# A nanobody against otu1, round by round

Our target is the putative ubiquitin thioesterase otu1 from Schizosaccharomyces pombe.

Target sequence: MSSLRLRLKYENQSAVETVEANATVGSFLDLVAAKFSLPRNSIALKFGFPPQDIPLVNSDVPLSTLVSSGQQILVLKNAATSFSTNEPAKPPIPNAATKPTFPPQTEISNPPAVSHQSKNTSQDPPYVSTPIGDIALRVMPDDNSCLFRALSKPLGFSPYELREIVANQVLSNPDIYSTAILGKPSIEYASWIRKETSWGGYIELSILSSHFGVEICSVDVKTGRVDSYNPQPATGQRTYIVYSGIHYDLAALAAVLWDTDVDVVLFDASDVTITPYVQQLASLLKNMHYYTDTASFSIRCTICGTGLVGEKDATAHALATGHTQFGEY

Starting nanobody, numbered sequentially along the chain: DVQLVESGGGLVQPGGSLRLSCAASGFTFSIYDVGWFRQAPGKEREFIGAIAFEGIFTYYAVSEKGRFTISRDNSKNTLYLQMNSLRPEDTAVYYCAKDRKTSYEFRSPKAYDYWGQGTLVTVSS

Predicted complex (target, then binder):
């Protein structure tokens, strides 16, 4: 592979950048700094979901050893270093290359035999126990199709097929899906949404909800807010997706926590008890910092996930808990 | 008939390189995600990586540590695996697989509904 194609996201800006396969972390950091007009020493880079730090201290490391082509790179400005602007920040060293957070730590690199003794909840998906069973998060691959992947099981179609359904509905109803609604002509929008690089959002949720007659409830991890996409006509079925600010995942009733084939992903829309259970899951995810938020925190403890503001908070946390490993938010 | 046919396996010395191909037929290749797996003797089938339908997004198992590259050519209905810095531990039968419609996760063999017969890669001096 001669190049990496990456989506960079900084606040409300995004860009697709292609870098050489031999690009280093250092050369990539320079590109990001120039692209968003940021001081190089104020930048933190994260990838994946939940977001994991790209180690910046080893600037000679090839970027391709850390990220894959097509991944999103979250670009953050470190608020806690505002007192030391222009001084190189000493980023907290992440834990070893096995990496920090929920899906990459537990699903990819953690063989079943290793987990027997640890009782390590990082191998299990996040879940909450309720009177009806375990409501679990089913984490989608970190790509631009995550909305469509989350809806594949409930709606019964592949991400490609769901994109095609959206495109066809846009083309068949141009007076509903006007340029004013879409931000571009319906023909261009339909062509755009078919591409794997195109992120789905509320337009796609609305179209898919109405097409299948399924209510889609999006539960926001940070706020607990529920956005409901209500179909006309309705089949009386509801599904739940979990929104973390840059990513969609699926909430499922897991009859067997490690076996997604027996998940319940469609619920009776009249059942008033399910939404609060999914909100409990979102609250758990919030406490685990399963969302993107650059406004409140500049660093976090990589051991317990506690959000911290500045060096004094990190020092107090280390004294109180013994945790001494911190990453940027 | 859906068919996936791997080729390019063989004997290679440690540190060497090998490129595998997977020829797809019997389905519209360009609208499906596809992946590579391997199975060493006495082991479970292991995920290597996957590539999305346009070939822009790729995913790799952590264990390969940047030595492998997946690509596809939709005009030729072909999936590729470039393997570099090969080690004796890479000795296995290598399989390509076609994505199933409603999978949550493409690291699991359950995410795939059709498989090739495999091509043997042997890494030894």
């Amino acid at each position: 592979m001669s190049s990496l194609r990456l989506r960079l996201k900084y606040e409300n800006q995004s860009a697709v950048e292609t870098v050489e396969a031999n690009a280093t972390v250092g050369s990539f950091l320079d590109l990001v700094a120039a692209k968003f007009s940021l001081p190089r020493n104020s930048i933190a880079l994260k990838f994946g979901f939940p977001p994991q730090d790209i180690p910046l201290v080893n600037s000679d490391v090839p970027l391709s050893t850390l990220v894959s082509s097509g991944q999103q790179i979250l670009v953050l400005k470190n608020a806690a270093t505002s007192f030391s602007t222009n001084e190189p920040a000493k980023p907290p060293i992440p834990n070893a290359a096995t990496k920090p957070t929920f899906p990459p730590q537990t699903e990819i690199s953690n063989p079943p035999a290793v987990s027997h003794q640890s009782k390590n909840t990082s191998q299990d998906p996040p879940y909450v126990s309720t009177p009806i069973g375990d409501i679990a998060l089913r984490v989608m691959p970190d790509d631009n199709s995550c909305l469509f992947r989350a809806l594949s099981k409930p709606l019964g179609f592949s991400p490609y097929e769901l994109r095609e359904i959206v495109a066809n509905q846009v083309l068949s109803n141009p007076d509903i899906y006007s340029t004013a609604i879409l931000g571009k002509p319906s023909i261009e929008y339909a062509s755009w949404i078919r591409k794997e690089t195109s992120w789905g959002g509320y337009i796609e949720l609305s179209i898919l909800s109405s097409h299948f007659g399924v209510e889609i409830c999006s539960v926001d991890v940070k706020t607990g807010r529920v956005d409901s996409y209500n179909p006309q006509p309705a089949t009386g079925q509801r599904t739940y997706i979990v929104y973390s600010g840059i990513h969609y995942d699926l909430a499922a009733l897991a009859a067997v926590l490690w076996d997604t084939d027996v998940d319940v992903v469609l619920f009776d829309a009249s059942d008033v008890t399910i939404t609060p259970y999914v909100q409990q899951l979102a609250s758990l995810l919030k406490n685990m910092h399963y969302y993107t938020d650059t406004a409140s925190f500049s660093i976090r403890c990589t051991i317990c996930g506690t959000g911290l503001v500045g060096e004094k908070d990190a020092t107090a946390h280390a004294l109180a808990t013994g945790h001494t490993q911190f990453g940027e938010y | 008939d859906v068919q996936l046919v791997e080729s390019g396996g063989g004997l290679v010395q440690p540190g060497g390189s090998l490129r595998l191909s997977c020829a797809a037929s019997g389905f519209t290749f360009s609208i499906y995600d596809v992946g590579w797996f391997r199975q060493a003797p006495g082991k479970e089938r292991e995920f290597i990586g996957a590539i999305a339908f346009e070939g822009i997004f790729t995913y790799y198992a952590v264990s390969e540590k940047g030595r492998f590259t997946i690509s596809r050519d939709n005009s030729k209905n072909t999936l590729y695996l470039q393997m570099n810095s090969l080690r004796p531990e890479d000795t296995a039968v290598y399989y390509c697989a076609k994505d199933r419609k409603t999978s949550y996760e493409f690291r699991s063999p359950k995410a795939y509904d059709y498989w090739g017969q495999g091509t043997l890669v042997t890494v030894s001096s």

Every structure and binding outcome here was predicted by computation, with no affinity measurements behind it.

## Round 1

We begin with two substitutions in the binder, Ala52→Thr in CDR2 and Arg107→Phe in CDR3. Ala52 only grazed the target's Arg149 and Glu196, and Arg107 brushed target Glu107.

The pair ranked far lower than the starting design, which remained the baseline. No reliable complex emerged, so we cannot say which substitution did the damage.

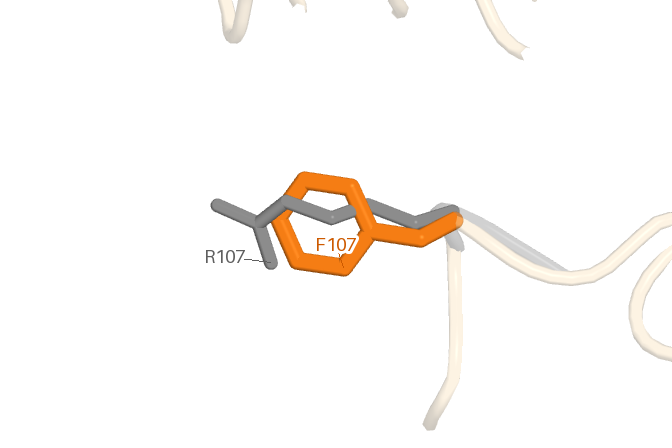
Arg107→Phe, with the old binder overlaid on the new pose, the old side chain gray and the new orange; target residues, blue elsewhere, are too distant to appear. In every panel, a dashed line is a polar contact in that particular model; the text counts only contacts that most of the models share.

## Round 2

Next came Ala52→Ser and Ile56→Ser. Ala52 had little contact, while Ile56 lay against target Glu196 and Thr197, its backbone hydrogen-bonded to Glu196.

This was a better predicted binder and became the baseline. The pose shifted, and both serines hydrogen-bonded to Glu196. Small hydroxyl groups probably suited that acidic loop residue, though neither serine was tested alone.

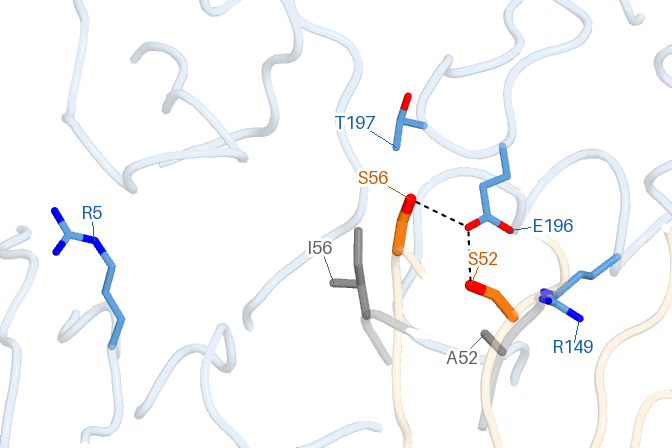
Ala52→Ser and Ile56→Ser, with target Arg5, Arg149, Glu196 and Thr197.

## Round 3

Now consider Phe53→His with Tyr104→Ser. Phe53 rested on target Tyr160 and Glu196. Tyr104, in CDR3, sat among target Arg138, Met140, Lys153, Leu250 and Thr260 and hydrogen-bonded to Asp263.

The variant ranked far lower and could not be placed with confidence. Losing the well-surrounded tyrosine was a plausible cause, but His53 may have contributed.

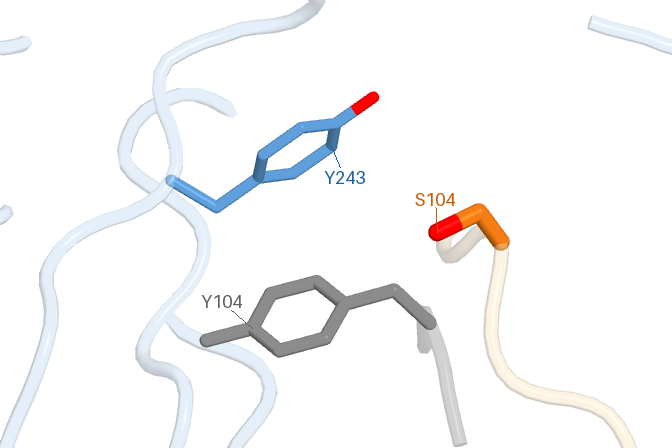
Tyr104→Ser, overlaid in the new pose, with target Tyr243.

## Round 4

Tyr59→Lys replaced a CDR2 ring that touched target Pro141 and Asp143 and hydrogen-bonded to the aspartate.

Predicted binding was far poorer, with no dependable pose. You might expect lysine to suit an aspartate, but charge apparently could not replace the ring and its hydroxyl.

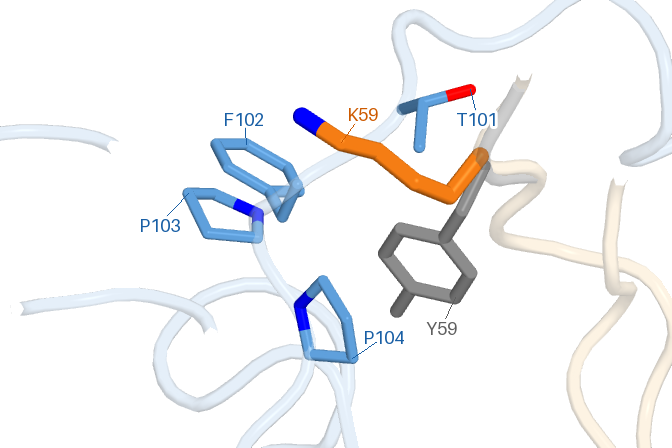
Tyr59→Lys, overlaid in the new pose, with target Thr101, Phe102, Pro103 and Pro104.

## Round 5

What about Glu54→Gly? The binder's Glu54 made backbone-mediated hydrogen bonds with target Glu196, while bringing like charges close together.

The design ranked far lower, and its position on the target was uncertain. Glycine may have loosened CDR2, outweighing any relief from repulsion.

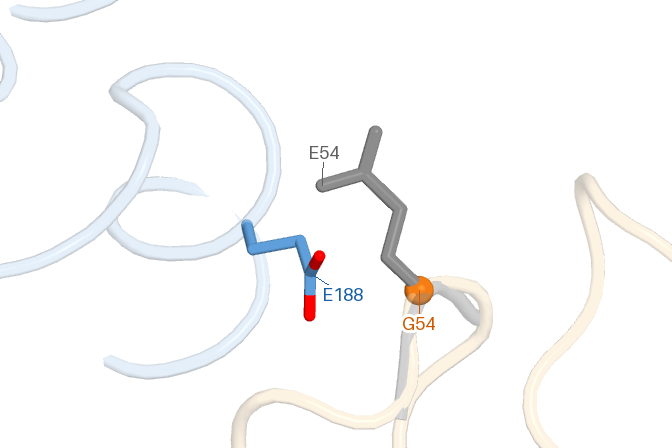
Glu54→Gly, overlaid in the new pose, with target Glu188.

## Round 6

Phe53→Tyr and Phe57→Tyr each added a hydroxyl to CDR2. Phe53 leaned on target Tyr160 and Glu196, and Phe57 on Asp143, Asn144, Glu196 and Thr197.

Together they ranked higher and were carried forward. In a shifted pose, both rings kept most of their neighbours, and Tyr57 hydrogen-bonded to the backbone of Asn144. That bond may have helped, although the round did not separate the substitutions.

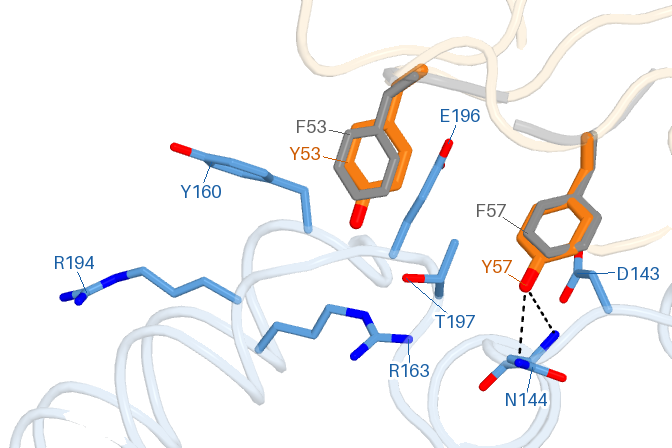
Phe53→Tyr and Phe57→Tyr, with target residues including Asp143, Asn144, Tyr160 and Glu196.

## Round 7

Ser56→Trp put a large ring where serine had hydrogen-bonded to target Glu196 through both side chain and backbone.

The result was a poorer predicted binder. Tryptophan reached target Arg5, Val16 and Thr197, but the side-chain bond to Glu196 vanished, as did binder Tyr57's bond to the Asn144 backbone. Polar fit seemed to matter more here than added surface.

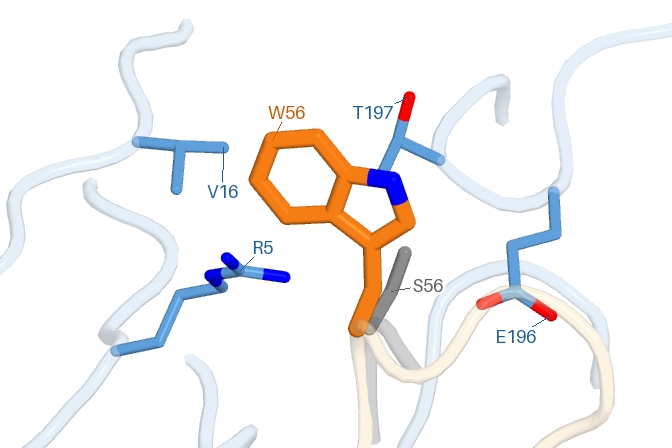
Ser56→Trp, overlaid in the new pose, with target Arg5, Val16, Glu196 and Thr197.

## Round 8

Tyr104→Phe removed the hydroxyl that bonded to target Asp263, leaving the ring that had nestled against Met140, Leu250 and their neighbours.

This variant ranked far lower, without a trustworthy pose. Since only the hydroxyl differed, its bond to Asp263 was probably an important anchor.

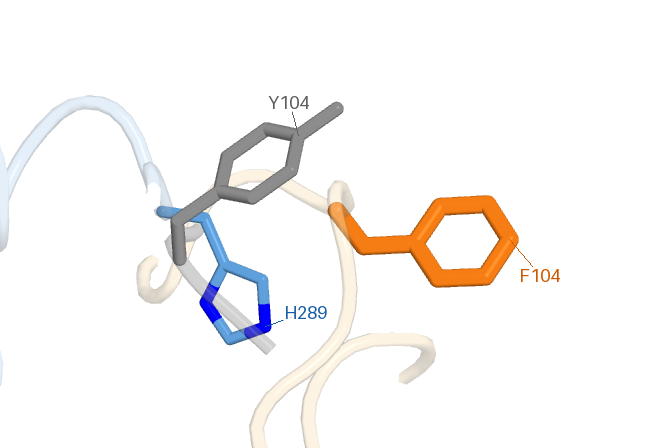
Tyr104→Phe, overlaid in the new pose, with target His289.

## Round 9

Let us turn to CDR1 and Ile31→Phe. The isoleucine lay against Tyr160, on a target helix.

The ranking hardly moved, and the baseline stayed. Phenylalanine met the same tyrosine, suggesting that a larger hydrophobic group offered nothing extra.

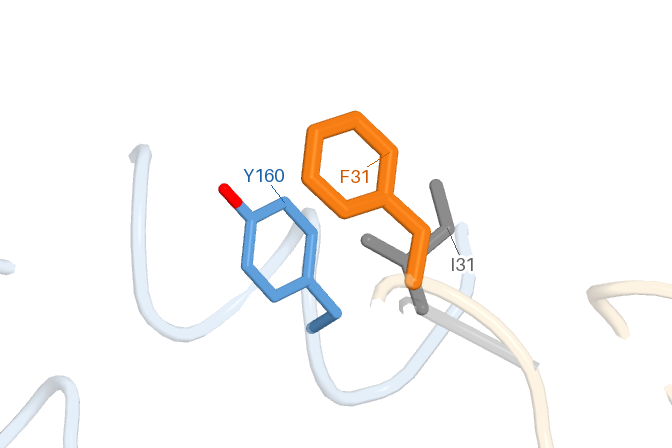
Ile31→Phe beside target Tyr160.

## Round 10

Ile31→Gln brought a flexible, polar side chain to that same contact with target Tyr160.

Predicted binding was about the same, so isoleucine remained. Glutamine also rested on the ring, without hydrogen-bonding to it. The contact apparently did not require a strongly hydrophobic residue.

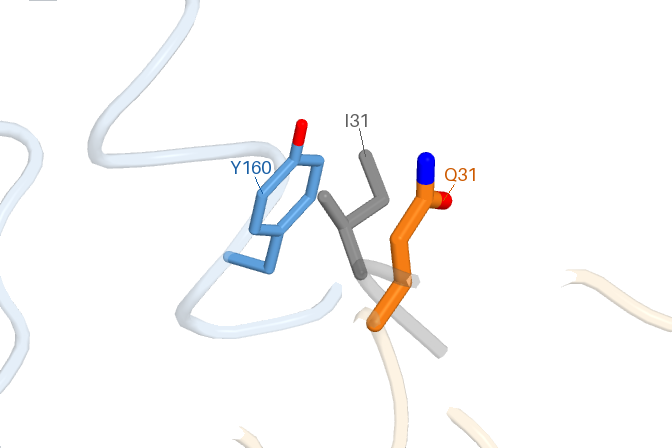
Ile31→Gln beside target Tyr160.

## Round 11

With Ile31→His, a polar ring replaced the aliphatic chain touching target Tyr160.

It ranked slightly higher, giving a new baseline. The pose adjusted, and histidine both contacted Tyr160 and hydrogen-bonded to it. Isoleucine, phenylalanine and glutamine all lacked that bond, which may explain the small gain.

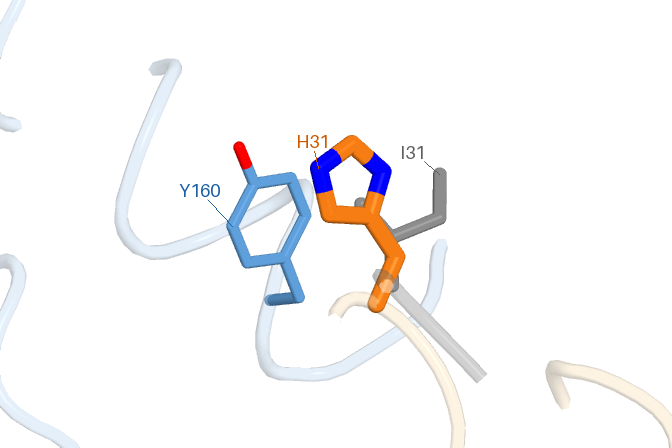
Ile31→His beside target Tyr160.

## Round 12

Back in CDR3, Glu105→Asn shortened and neutralized a side chain lying against target Thr260.

The variant ranked about level and was not kept. As the pose moved, Asn105 found no steady partner and binder Lys110 lost its salt bridge to target Asp259, while CDR2 gained contacts. Those changes may have cancelled out.

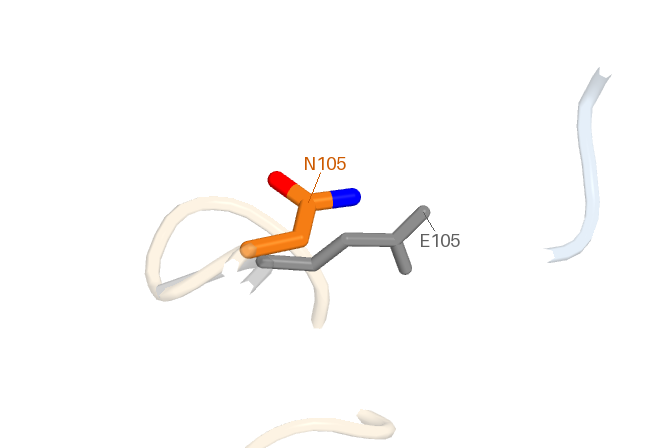
Glu105→Asn, overlaid in the new pose, with no target residue near enough to draw.

## Round 13

Ser52→Trp came with Tyr53→His. Ser52 had hydrogen-bonded to target Glu196, and Tyr53 had touched Tyr160 and Glu196.

This made a far poorer predicted binder. Trp52 met target Pro141 and Arg149 and bonded to Asp143, while His53 bonded to Glu196. But the pose shifted, and binder Tyr57 lost contacts with target Asn144. Bulk at position 52 may have displaced the loop, though His53 could share the blame.

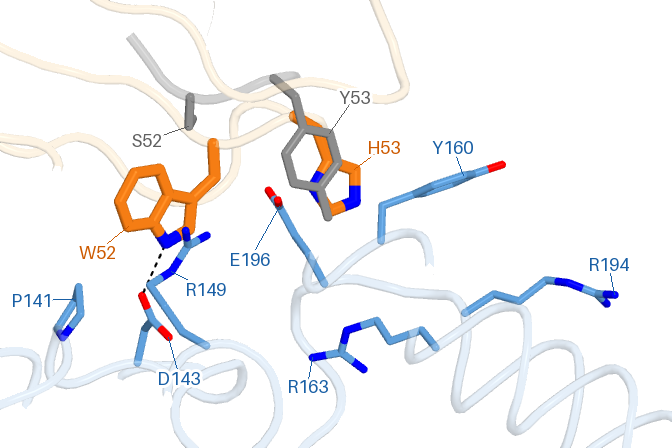
Ser52→Trp and Tyr53→His, with target residues including Pro141, Asp143, Arg149 and Glu196.

## Round 14

Glu54→His and Lys110→Gln replaced charged residues in separate loops. Glu54 had hydrogen-bonded with target Glu196, and Lys110 had formed salt bridges with target Asp259 and Asp261.

The pair ranked far lower, leaving no credible pose to inspect. Disturbing CDR2, removing a positive charge from beside an acidic loop, or both could have been responsible.

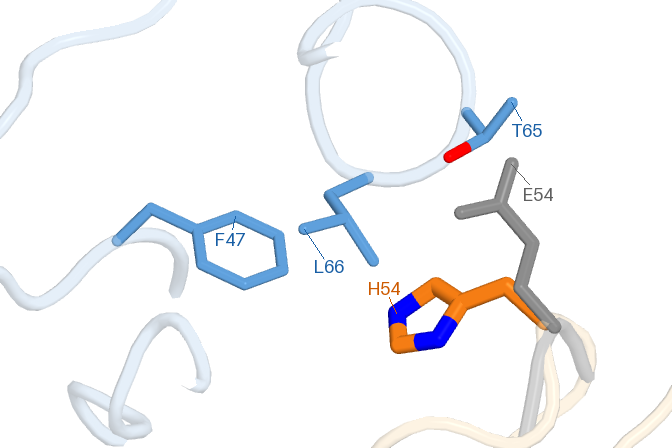
Glu54→His, overlaid in the new pose, with target Phe47, Thr65 and Leu66.

## Round 15

Now take Lys101→Gly with Lys110→Arg, both in CDR3. Lys101 touched target Phe157 and Ser158, formed a salt bridge with Glu161 and bonded through its backbone to Ser152. Lys110 paired with target Asp259 and Asp261.

A slightly better predicted binder resulted, and it became the baseline. Gly101 only skimmed the target, while Arg110 kept the Asp259 bridge and lay against Asp261. In the shifted pose, binder Tyr53 gained a backbone bond to target Glu196. With so much lost at position 101, the contacts did not clearly explain the gain.

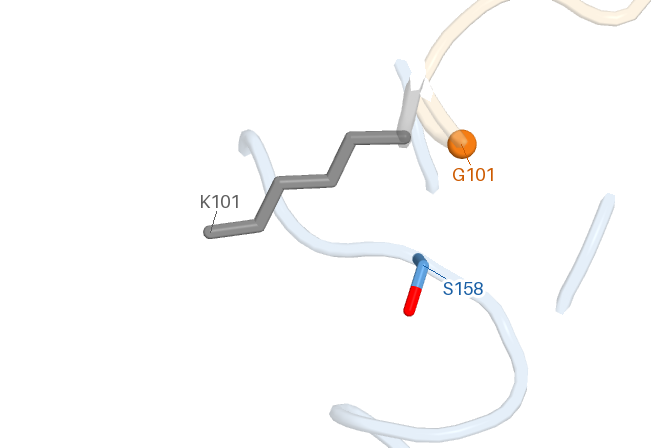
Lys101→Gly, overlaid in the new pose, with target Ser158.

## Round 16

Tyr53→Phe took the hydroxyl from a residue that touched target Tyr160 and Glu196 and by now hydrogen-bonded to Arg163.

The ranking was essentially unchanged, and tyrosine stayed. Phenylalanine kept those contacts apart from the Arg163 bond, which therefore seemed dispensable. This hinted that Tyr57 had mattered more in round 6.

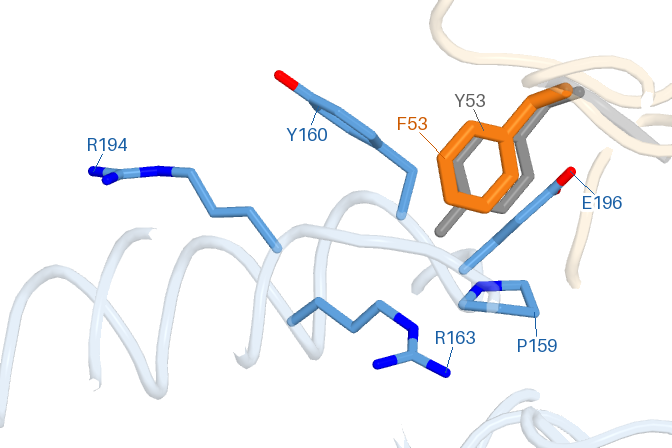
Tyr53→Phe, with target residues including Tyr160, Arg163 and Glu196.

## What the predictions favor

The best design came from round 15 and ranked far higher than the start. It carried Ile31→His, Ala52→Ser, Phe53→Tyr, Ile56→Ser, Phe57→Tyr, Lys101→Gly and Lys110→Arg, and its interface was predicted with confidence.

Final sequence: DVQLVESGGGLVQPGGSLRLSCAASGFTFSHYDVGWFRQAPGKEREFIGAISYEGSYTYYAVSEKGRFTISRDNSKNTLYLQMNSLRPEDTAVYYCAKDRGTSYEFRSPRAYDYWGQGTLVTVSS

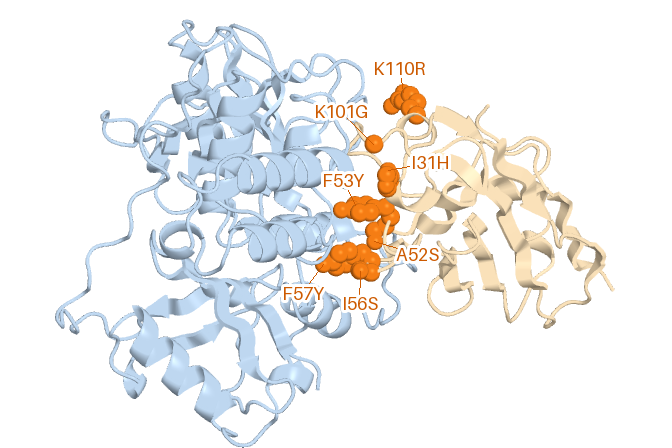
The whole final complex, with the target pale blue, the binder pale orange and side chains that differ from the start as orange spheres.

So what should you take away? Around target Glu196, the predictions favor a CDR2 rich in hydrogen bonds, with small hydroxyl side chains at binder positions 52 and 56, phenylalanine or tyrosine at 53, and glutamate kept at 54. They favor tyrosines at 57 and 59, facing the target loop from Pro141 to Asn144, and at 104, reaching target Asp263.

Histidine at binder position 31 offers a slight predicted edge. The best model also pairs binder Asp33 with target Arg149, and a positive residue at 110 with target Asp259, though neither position was tested alone. Positions 101 and 105 look more forgiving.

The predictions argue against tryptophan at 56 and probably 52, glycine at 54, lysine at 59, and losing even the hydroxyl of Tyr104.